# Meeting a Tyrosine on a Helix: A Nanobody Against a KTSC Domain

The residue to keep in mind today is a tyrosine on a helix of the target, with a proline just before it. An exposed aromatic ring gives a binder something broad to lean on, and the neighbouring asparagines offer hydrogen bonds. The target was a KTSC domain-containing protein from Bacillales, and the binder was a nanobody. No laboratory measurements stand behind this talk: the structures and the binding outcomes were all computed.

Target sequence: MRSFFRQFLPRQNQPQEITYKELDSKLIKAARYDLATSHLYIRFHDGRELVYCRVTPYAYNAFLNADSFSDHFHSFISQRYLNYQVM

Starting nanobody: QVQLVESGGGLVQSGDSLRLSCTASGRDGIFDFMGWYRQAPGKRRELVADIDSDGEPLYADSVKGRFTISRDNTKDTVYLQMNSLKPEDTAVYYCNANDLVEQEGYWGKGTQVTVSS

In silico complex, binder last:
């Protein structure tokens, strides 16, 4: 009887799409930070996506607040963290 | 809608102290980071200090030992105690708050600090 009514309930466990934040930058198209893994995902306008590992919340907060995302990335991120291309 | 309102700026002499306050309204929950940036005329905005939700601070080298950041999560307020002020501390000071999970950042309108010699 209760399983009959479940047909009419919305599915609450559907996976949600991972949301990237679009950035105002000529180099960087969008970014996403996973706090649980400390992974910073960067999508570039040339179509590549890289993940940067062990980026602390402090480092990500500084990136979010940068006047220039491109300058900050080059100065503080691109050479500082283990990273690999994911697409 | 979130608002950040700064107070405590002013005109002081070299060696004086000021205390800045910034209160957030319009949001449930605490920010992961609250902090202060400053911008002097003709210069880029720079970090002065920030503080995470656990109270762990970070300072720019130019202010270490002179400035102290603190926060009161029950009031959604961040404070900047500025001691031994110098003319080079003259700037507009902006409150900043960030939620890293929602990737939302907010800025106040700024408060002027002017340090005369």
């Amino acid at each position: 009887m209760r399983s009959f009514f479940r047909q009419f309930l919305p599915r609450q466990n559907q996976p949600q799409e991972i949301t990237y934040k679009e950035l105002d930058s000529k180099l960087i198209k969008a970014a996403r930070y996973d706090l649980a893994t400390s992974h910073l995902y960067i999508r570039f306008h040339d179509g590549r996506e890289l993940v940067y590992c062990r980026v602390t919340p402090y480092a990500y907060n500084a990136f979010l607040n940068a006047d220039s995302f491109s300058d900050h990335f080059h100065s503080f991120i691109s050479q500082r963290y283990l990273n690999y291309q994911v697409m | 809608q979130v608002q950040l309102v700064e107070s405590g700026g002013g005109l002081v002499q070299s060696g004086d102290s000021l205390r800045l306050s910034c209160t957030a309204s319009g949001r449930d929950g605490i920010f992961d980071f609250m902090g202060w940036y400053r911008q002097a005329p003709g210069k880029r905005r720079e970090l002065v200090a920030d503080i995470d939700s656990d109270g762990e601070p970070l300072y720019a080298d130019s202010v270490k030992g002179r400035f102290t950041i603190s926060r009161d999560n029950t009031k959604d307020t961040v404070y900047l105690q500025m001691n031994s002020l110098k003319p080079e501390d003259t700037a507009v000071y902006y409150c900043n708050a960030n939620d890293l999970v929602e990737q939302e950042g907010y800025w106040g309108k700024g408060t002027q600090v002017t340090v005369s010699s």

Residues are numbered straight along each chain, not by an antibody scheme.

On the target, the helices supplied Pro57, Tyr58, Tyr60, Asn61, Leu64 and Asn65. Strand residues Ala31, Arg32 and Tyr33 lay nearby, as did the loop residues Thr19, Lys21, Leu35, Ala66 and Asp67. From the binder, Phe33 in the first loop (CDR1) packed against Pro57, Tyr58 and Asn61. The second loop (CDR2) gathered around Tyr58, and the third (CDR3) spread from Asn65 to Lys21. The framework helped too: Arg45 formed a salt bridge with Asp67, while Tyr37 and Trp107 packed against Asn65.

Each trial altered the best design so far, which I'll call the reference.

## Where the second and third loops meet the helix

Trial 1 was Ile51Val + Asn98Asp. The binder's Ile51, in CDR2, had no steady contact with the target. Asn98, in CDR3, packed against Asn61 and hydrogen-bonded to Asn65. Owing to Ile51Val + Asn98Asp, the complex was predicted to weaken, so the reference stayed put. The model gave no reliable placement for either new residue. Asn98Asp put a negative charge where a neutral amide had been, which may have hurt, but the pair was never separated.

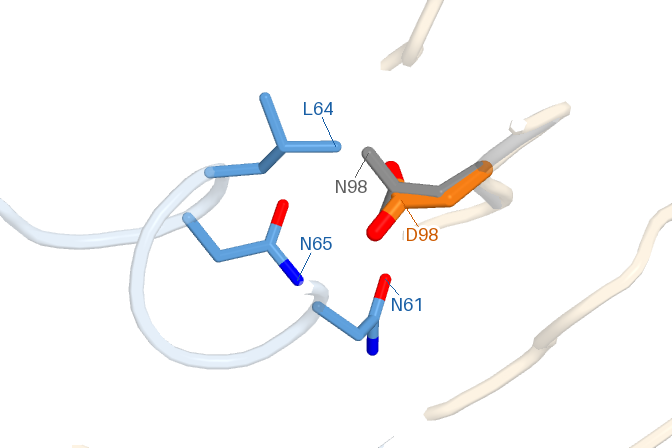
Close-up of Asn98Asp laid onto the earlier design's pose, with the old side chain in gray, the new one in orange and target residues Asn61, Leu64 and Asn65 in blue. Only one of the repeated predictions is pictured each time, with dashes for its possible hydrogen bonds; the text follows the consensus of the predictions, so the two can differ.

Trial 2 was Asp52Thr + Leu58Ile, both in CDR2. Both old residues packed against the target's Tyr58. Asp52Thr + Leu58Ile was predicted to make the binder plainly tighter than the reference, and the double variant became the new reference. Thr52 and Ile58 still packed against Tyr58. Elsewhere, the side chain of Gln103 gained a hydrogen bond to the backbone of Thr19, while Asp50 lost its packing on Tyr58. One inference is that an uncharged residue sits more easily than aspartate beside an aromatic ring, though the trial couldn't divide the credit.

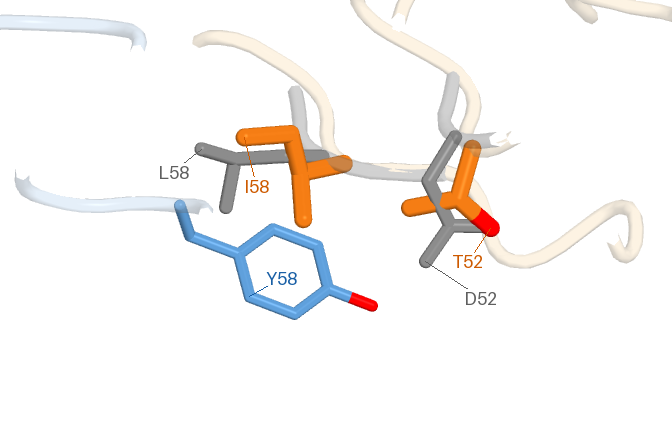
Close-up of Asp52Thr + Leu58Ile beside the target's Tyr58.

Trial 3 was a single swap in CDR3, Leu100Thr. Leu100 packed against Pro57, Tyr60 and Asn61. The predicted outcome of Leu100Thr was a large loss of binding to the target, and leucine was kept. No dependable contacts could be read for Thr100. The likely reason is that threonine is smaller and more polar, so it offers less greasy surface to the proline and the tyrosine.

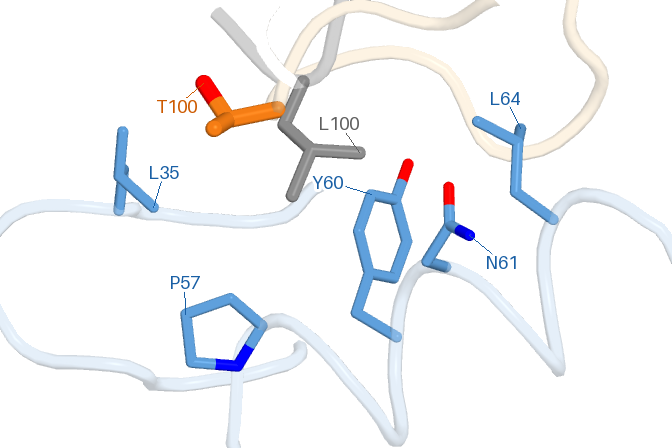
Close-up of Leu100Thr laid onto the earlier design's pose, with target residues Leu35, Pro57, Tyr60, Asn61 and Leu64.

## Phe33 over Pro57, Tyr58 and Asn61

Trial 4 turned to CDR1 with Phe33Trp. Phe33 touched Pro57, Tyr58 and Asn61. Owing to Phe33Trp, the complex was predicted to weaken plainly, and phenylalanine stayed. Trp33 kept Tyr58 and Asn61 but lost Pro57, and Thr52 lost its packing on Tyr58. Glu104 did gain a salt bridge with Lys21, evidently not enough to compensate. Tryptophan is also aromatic, so its extra bulk is the likelier problem.

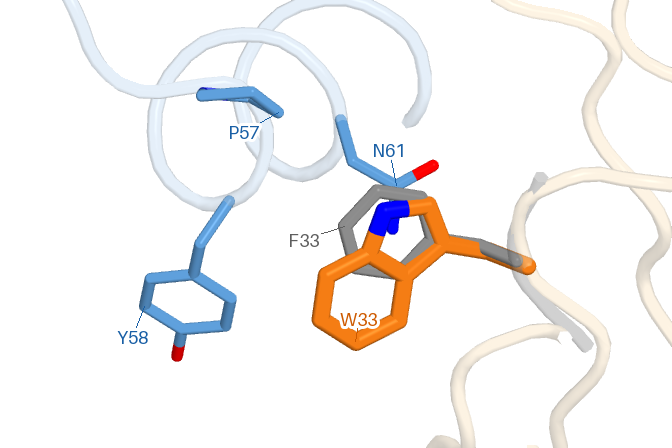
Close-up of Phe33Trp with target residues Pro57, Tyr58 and Asn61.

Trial 5 was Phe33Met + Leu100Ile. The two old residues shared Pro57 and Asn61; Phe33 also touched Tyr58, and Leu100 also touched Tyr60. Phe33Met + Leu100Ile was predicted to make a plainly looser binder than the reference, which was left unchanged. Yet Met33 kept all three of its contacts, and Ile100 kept its own while adding the target's Tyr33 and Leu64. The side chain of Gln103 now hydrogen-bonded to the backbone of Ala31 instead of Thr19. These contacts don't explain the loss.

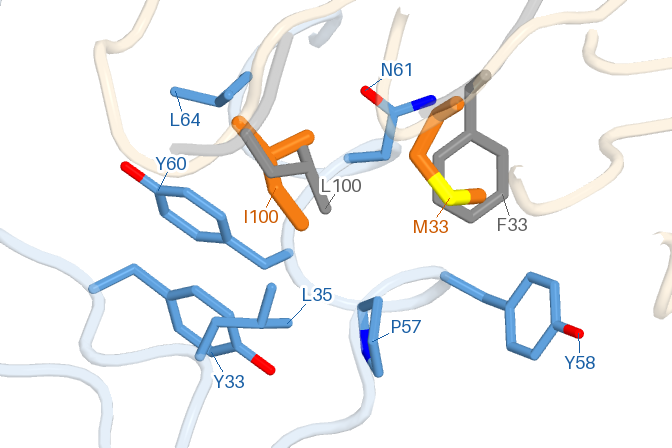
Close-up of Phe33Met + Leu100Ile, with target residues including Tyr33, Pro57, Tyr58, Tyr60, Asn61 and Leu64.

Trial 6 was Phe33His, at the same spot over Pro57, Tyr58 and Asn61. The predicted outcome of Phe33His was a large loss of binding to the target, so Phe33 remained. The model did not settle on a trustworthy position for His33. Histidine has an aromatic ring, but a smaller and more polar one, which probably suits this packing role less well.

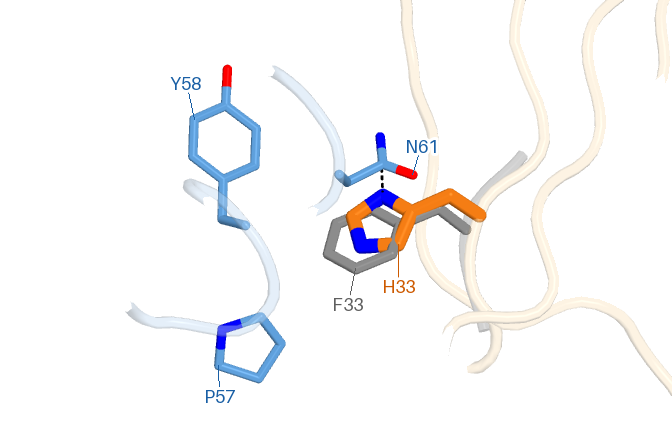
Close-up of Phe33His with target residues Pro57, Tyr58 and Asn61.

Trial 7 was Leu100Tyr + Gln103Glu, both in CDR3. Leu100 packed against Pro57, Tyr60 and Asn61. Gln103 hydrogen-bonded through its side chain to the backbone of Thr19, and through its own backbone to Lys21. Owing to Leu100Tyr + Gln103Glu, the complex was predicted to weaken greatly, and neither swap was carried forward. No new contacts could be trusted. Tyrosine brought bulk and glutamate a negative charge; either could have done the damage.

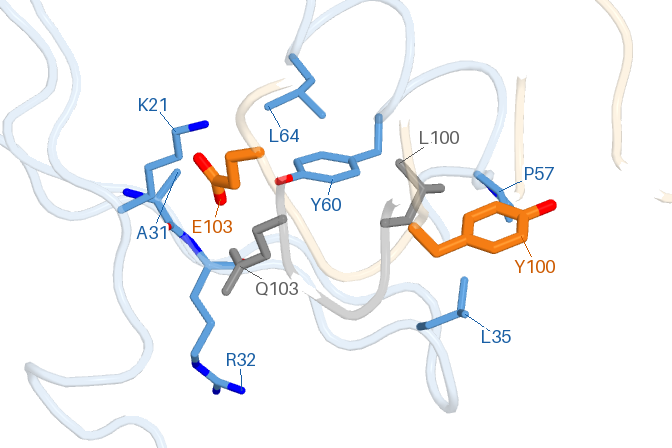
Close-up of Leu100Tyr + Gln103Glu laid onto the earlier design's pose, with target residues including Lys21, Ala31, Arg32, Pro57 and Tyr60.

Trial 8 was Phe33Thr, with the same three target residues at stake. Phe33Thr was predicted to make a far looser binder than the reference, and the reference held. Thr33 had no position worth reading. Threonine is small and has no ring, so it probably left much of the phenylalanine's packing unfilled.

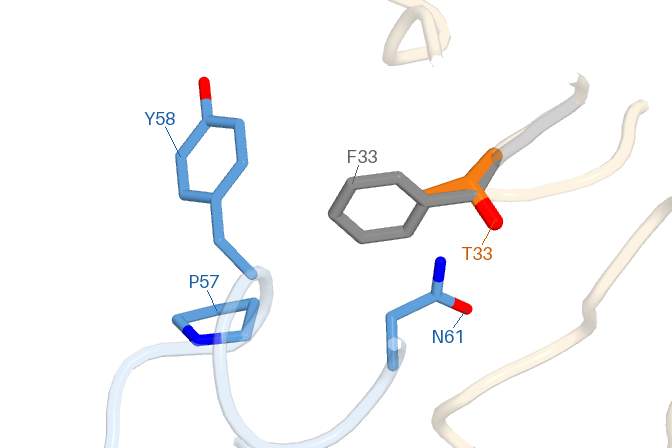
Close-up of Phe33Thr laid onto the earlier design's pose, with target residues Pro57, Tyr58 and Asn61.

Trial 9 was Phe33Leu + Asn98Ala. Phe33 had its usual three partners, while Asn98 packed against Asn61 and hydrogen-bonded to both Asn61 and Asn65. The predicted outcome of Phe33Leu + Asn98Ala was a large loss of binding to the target; both original residues stayed. The new contacts were too uncertain to describe. Leucine has no aromatic ring and alanine's side chain can't hydrogen-bond, but the trial didn't show which mattered more.

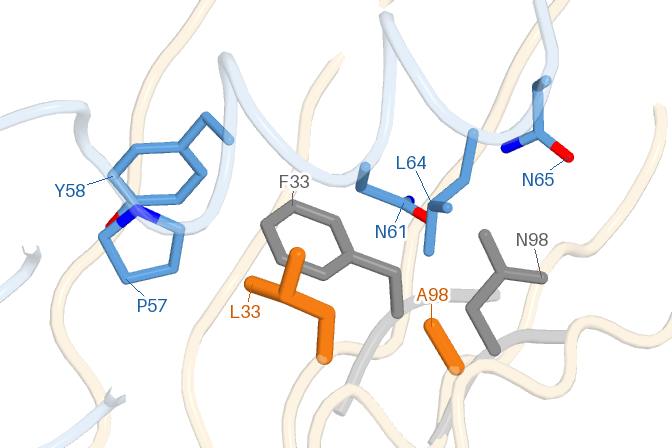
Close-up of Phe33Leu + Asn98Ala with target residues Pro57, Tyr58, Asn61, Leu64 and Asn65.

## Gln103 and its neighbours along the strand

Trial 10 was a single swap, Gln103Val. Gln103 used its side chain to reach the backbone of Thr19 and its own backbone to reach Lys21. Owing to Gln103Val, the complex was predicted to weaken greatly, and the glutamine was retained. Nothing reliable could be read at Val103. Here no second swap clouds the picture: valine's side chain can't hydrogen-bond, so losing the link to Thr19 is a reasonable explanation.

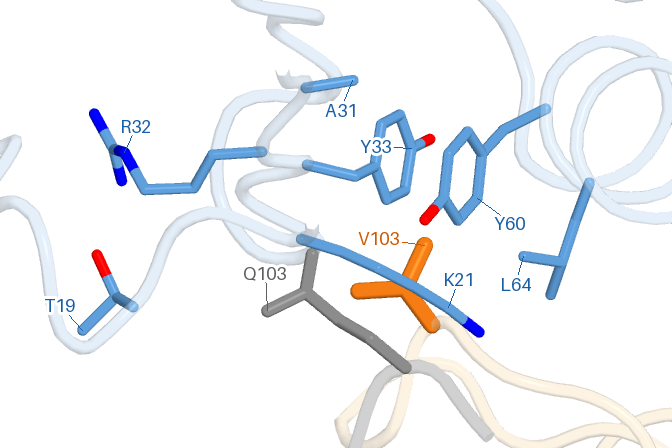
Close-up of Gln103Val laid onto the earlier design's pose, with target residues including Thr19, Lys21, Ala31, Arg32 and Tyr33.

Trial 11 was Thr52Ser + Gln103Gly. Thr52 packed against Tyr58, and Gln103 held its hydrogen bonds to Thr19 and Lys21. Thr52Ser + Gln103Gly was predicted to make a far looser binder than the reference, which carried on unaltered. Neither new residue was placed with confidence. Glycine has no side chain to replace the glutamine's, which may account for much of the loss, but serine's share is unknown.

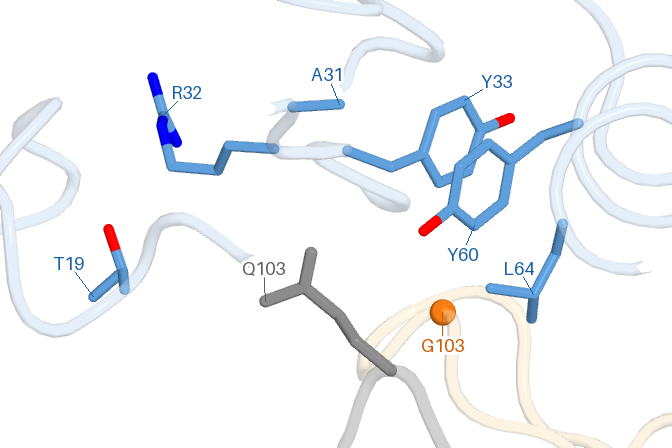
Close-up of Gln103Gly laid onto the earlier design's pose, with target residues including Thr19, Ala31, Arg32, Tyr33 and Tyr60.

Trial 12 was Ile58Tyr + Gln103Ile. Ile58 packed against Tyr58 of the target, and Gln103 had the same two hydrogen bonds. The predicted outcome of Ile58Tyr + Gln103Ile was a large loss of binding to the target, so both swaps were dropped. Again, the model offered no firm new contacts. Isoleucine, like valine, has no side-chain hydrogen bond to give, though the larger Tyr58 on the binder may also have been a poor fit.

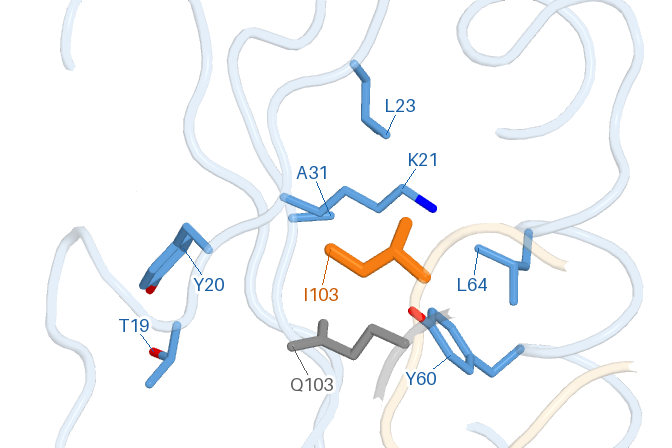
Close-up of Gln103Ile laid onto the earlier design's pose, with target residues including Thr19, Lys21, Leu23, Ala31 and Tyr60.

Trial 13 was Leu100Asp, a single swap at the residue packed against Pro57, Tyr60 and Asn61. Owing to Leu100Asp, the complex was predicted to weaken greatly, and Leu100 stayed. Asp100 had no believable resting place in the model. A charged side chain is a poor substitute for a greasy one against proline and tyrosine, which probably explains the result.

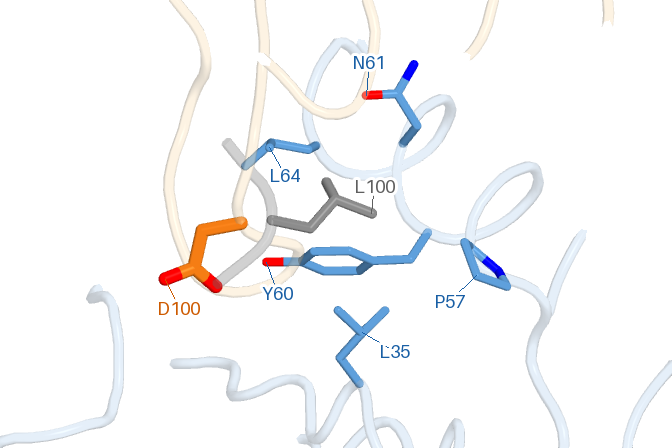
Close-up of Leu100Asp laid onto the earlier design's pose, with target residues Leu35, Pro57, Tyr60, Asn61 and Leu64.

## Around Leu35

Trial 14 was Asp32His + Glu102Lys, one swap in CDR1 and one in CDR3. Neither old residue had a steady contact with the target. Asp32His + Glu102Lys was predicted to make the binder plainly tighter than the reference, and both swaps were carried into the new one. His32 now packed against Leu35, while Lys102 still had no steady partner. Histidine's ring probably suits a greasy leucine better than aspartate's charge, but Lys102 can't be ruled out as a contributor.

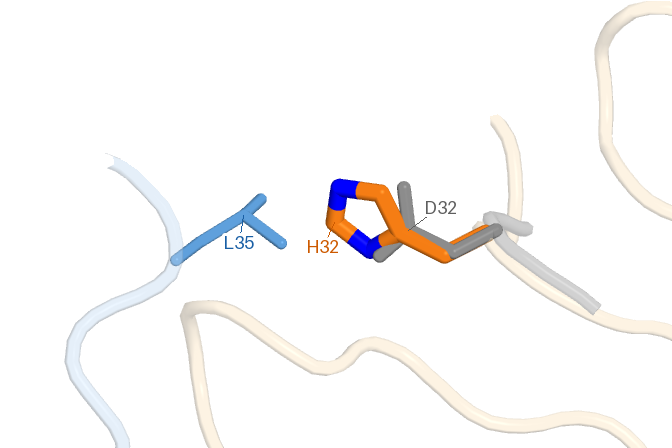
Close-up of Asp32His beside the target's Leu35.

Trial 15 was Asn96Arg + Leu100Glu. Asn96 hydrogen-bonded to Asn65, and Leu100 packed against Pro57, Tyr60 and Asn61. The predicted outcome of Asn96Arg + Leu100Glu was a large loss of binding to the target, and the reference kept both older residues. No settled contacts emerged for either replacement. Glutamate's charge is an awkward match for Leu100's greasy surroundings, though the much larger Arg96 may have contributed.

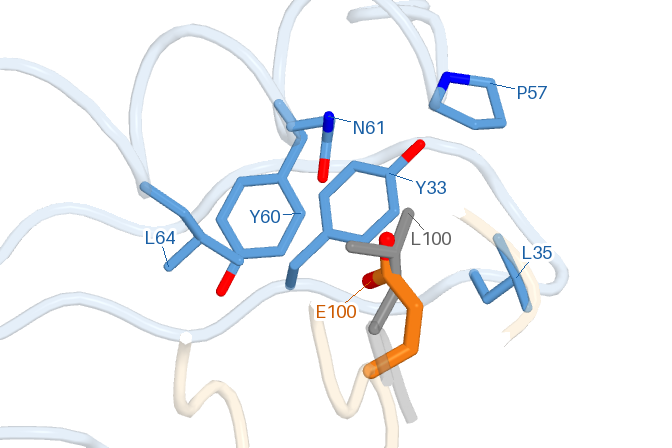
Close-up of Leu100Glu laid onto the earlier design's pose, with target residues including Tyr33, Leu35, Pro57, Tyr60 and Asn61.

Trial 16 was Leu100Val + Val101Leu. Leu100 had its familiar three partners, and Val101 packed against Leu35. Owing to Leu100Val + Val101Leu, the complex was predicted to weaken greatly, and the original order was kept. The new contacts couldn't be pinned down. Both positions stayed greasy, so polarity isn't the issue; the changes in side-chain size may be, at one position or both.

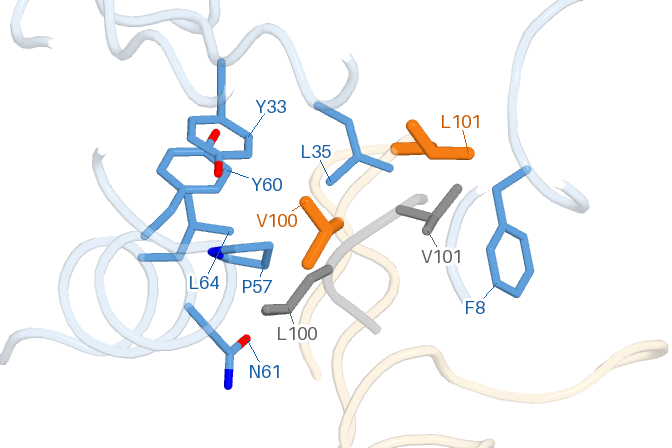
Close-up of Leu100Val + Val101Leu, with target residues including Phe8, Leu35, Pro57, Tyr60 and Asn61.

## The second loop, and back to Gln103

Trial 17 was Glu56Asp + Ile58Leu, both in CDR2. Glu56 made only marginal contact with the target's Tyr58, while Ile58 packed against it. Glu56Asp + Ile58Leu was predicted to make the binder neither tighter nor looser than the reference, so neither swap was adopted. Asp56 formed a backbone hydrogen bond to Tyr58, and Leu58 packed there much as isoleucine had. Both swaps were conservative in charge or greasiness, which fits the flat result.

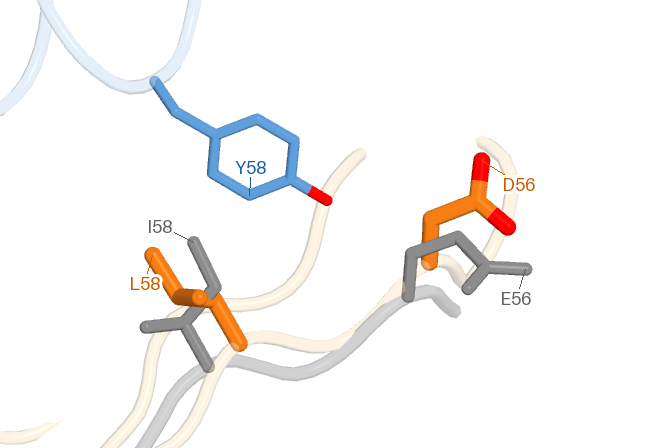
Close-up of Glu56Asp + Ile58Leu beside the target's Tyr58.

Trial 18 was Ser53Tyr, also in CDR2. Ser53 had no steady contact with the target. The predicted outcome of Ser53Tyr was a large gain in binding to the target, and Tyr53 joined the reference. Curiously, Tyr53 had no steady contact either. The changes lay elsewhere: Asn98 now packed against Leu64 and Glu104 formed a salt bridge with Lys21, while Arg44 lost one with Asp67. The contacts don't show how Tyr53 produced the gain.

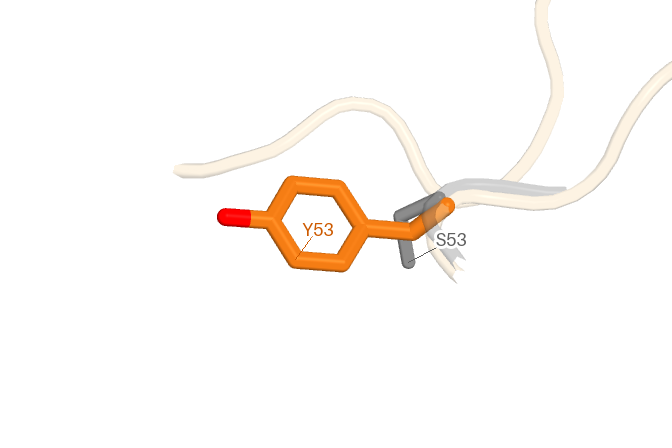
Close-up of Ser53Tyr, with no target residue close enough to be drawn.

Trial 19 was Asn96Thr + Gln103Tyr. Asn96 hydrogen-bonded to Asn65. The side chain of Gln103 now hydrogen-bonded to the backbones of Thr19 and Tyr33, and the residue packed against Lys21 and Arg32. Owing to Asn96Thr + Gln103Tyr, the complex was predicted to weaken greatly, and the reference was left as it stood. Thr96 kept the bond to Asn65, but Tyr103 merely grazed Lys21 and Tyr60. The whole pose shifted, costing His32 its packing on Leu35 and Glu104 its salt bridge. The bulkier Tyr103 is the likelier culprit, since Thr96 kept its partner.

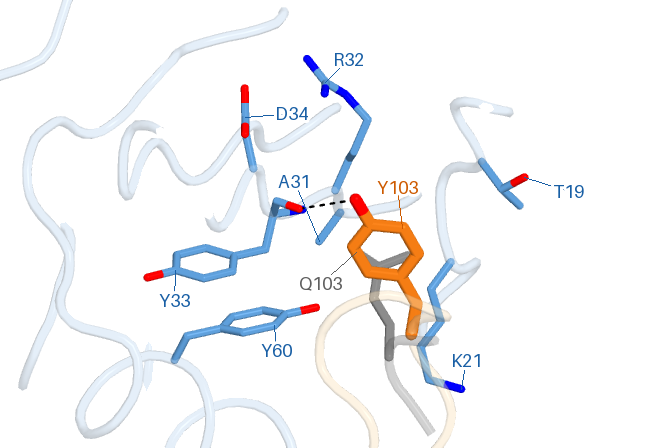
Close-up of Gln103Tyr, with target residues including Thr19, Lys21, Arg32, Tyr33 and Tyr60.

## The design that emerged

The best design was the reference left by Ser53Tyr. It carried Asp32His, Asp52Thr, Ser53Tyr, Leu58Ile and Glu102Lys, and was predicted to bind far better than the starting nanobody.

Best design: QVQLVESGGGLVQSGDSLRLSCTASGRDGIFHFMGWYRQAPGKRRELVADITYDGEPIYADSVKGRFTISRDNTKDTVYLQMNSLKPEDTAVYYCNANDLVKQEGYWGKGTQVTVSS

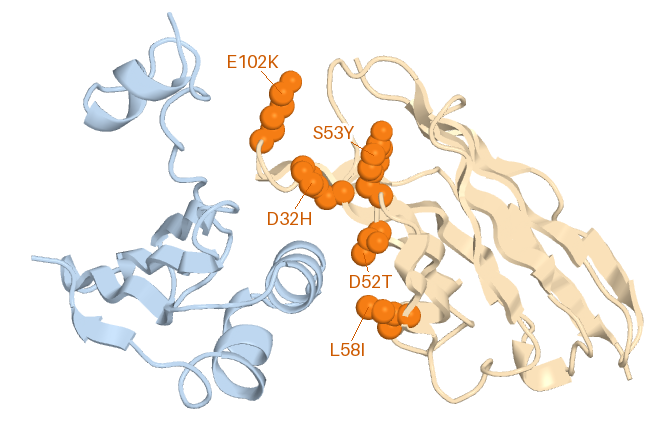
The whole final complex, with the target in pale blue, the binder in pale orange and the side chains that differ from the start as orange spheres.

## What this target wants from a binder

The predictions favored a large aromatic residue at binder position 33, against Pro57, Tyr58 and Asn61, and phenylalanine did best. Tryptophan cost less than histidine or threonine. Methionine and leucine also lost, but each had a companion swap.

Position 100 called for leucine, facing Pro57 and Tyr60. Threonine and aspartate failed badly on their own. Tyrosine, glutamate and valine failed in pairs, as did isoleucine, less severely. The safest reading is to avoid polarity and charge there, and to be wary even of small changes in shape.

Position 103 favored glutamine, whose side chain can hydrogen-bond to the target's backbone near Thr19. Valine alone was very costly, and glutamate, glycine, isoleucine and tyrosine all fell in pairs. Asn96 and Asn98 hydrogen-bonded around Asn65, and no pair that replaced either one did well, though neither was tested alone.

Around the target's Tyr58, uncharged Thr52 and a greasy residue at position 58 looked favorable, with leucine and isoleucine seemingly close to interchangeable. His32 probably helped through Leu35. Tyr53 helped by a route the contacts don't reveal, a reminder that a residue can matter to a prediction without touching the target. The framework contacts from Tyr37, Arg45 and Trp107 persisted in the best design, but no trial tested them.

For a next design, then, the predictions favor keeping Phe33, Leu100 and Gln103 in place, and exploring the edges of the interface instead.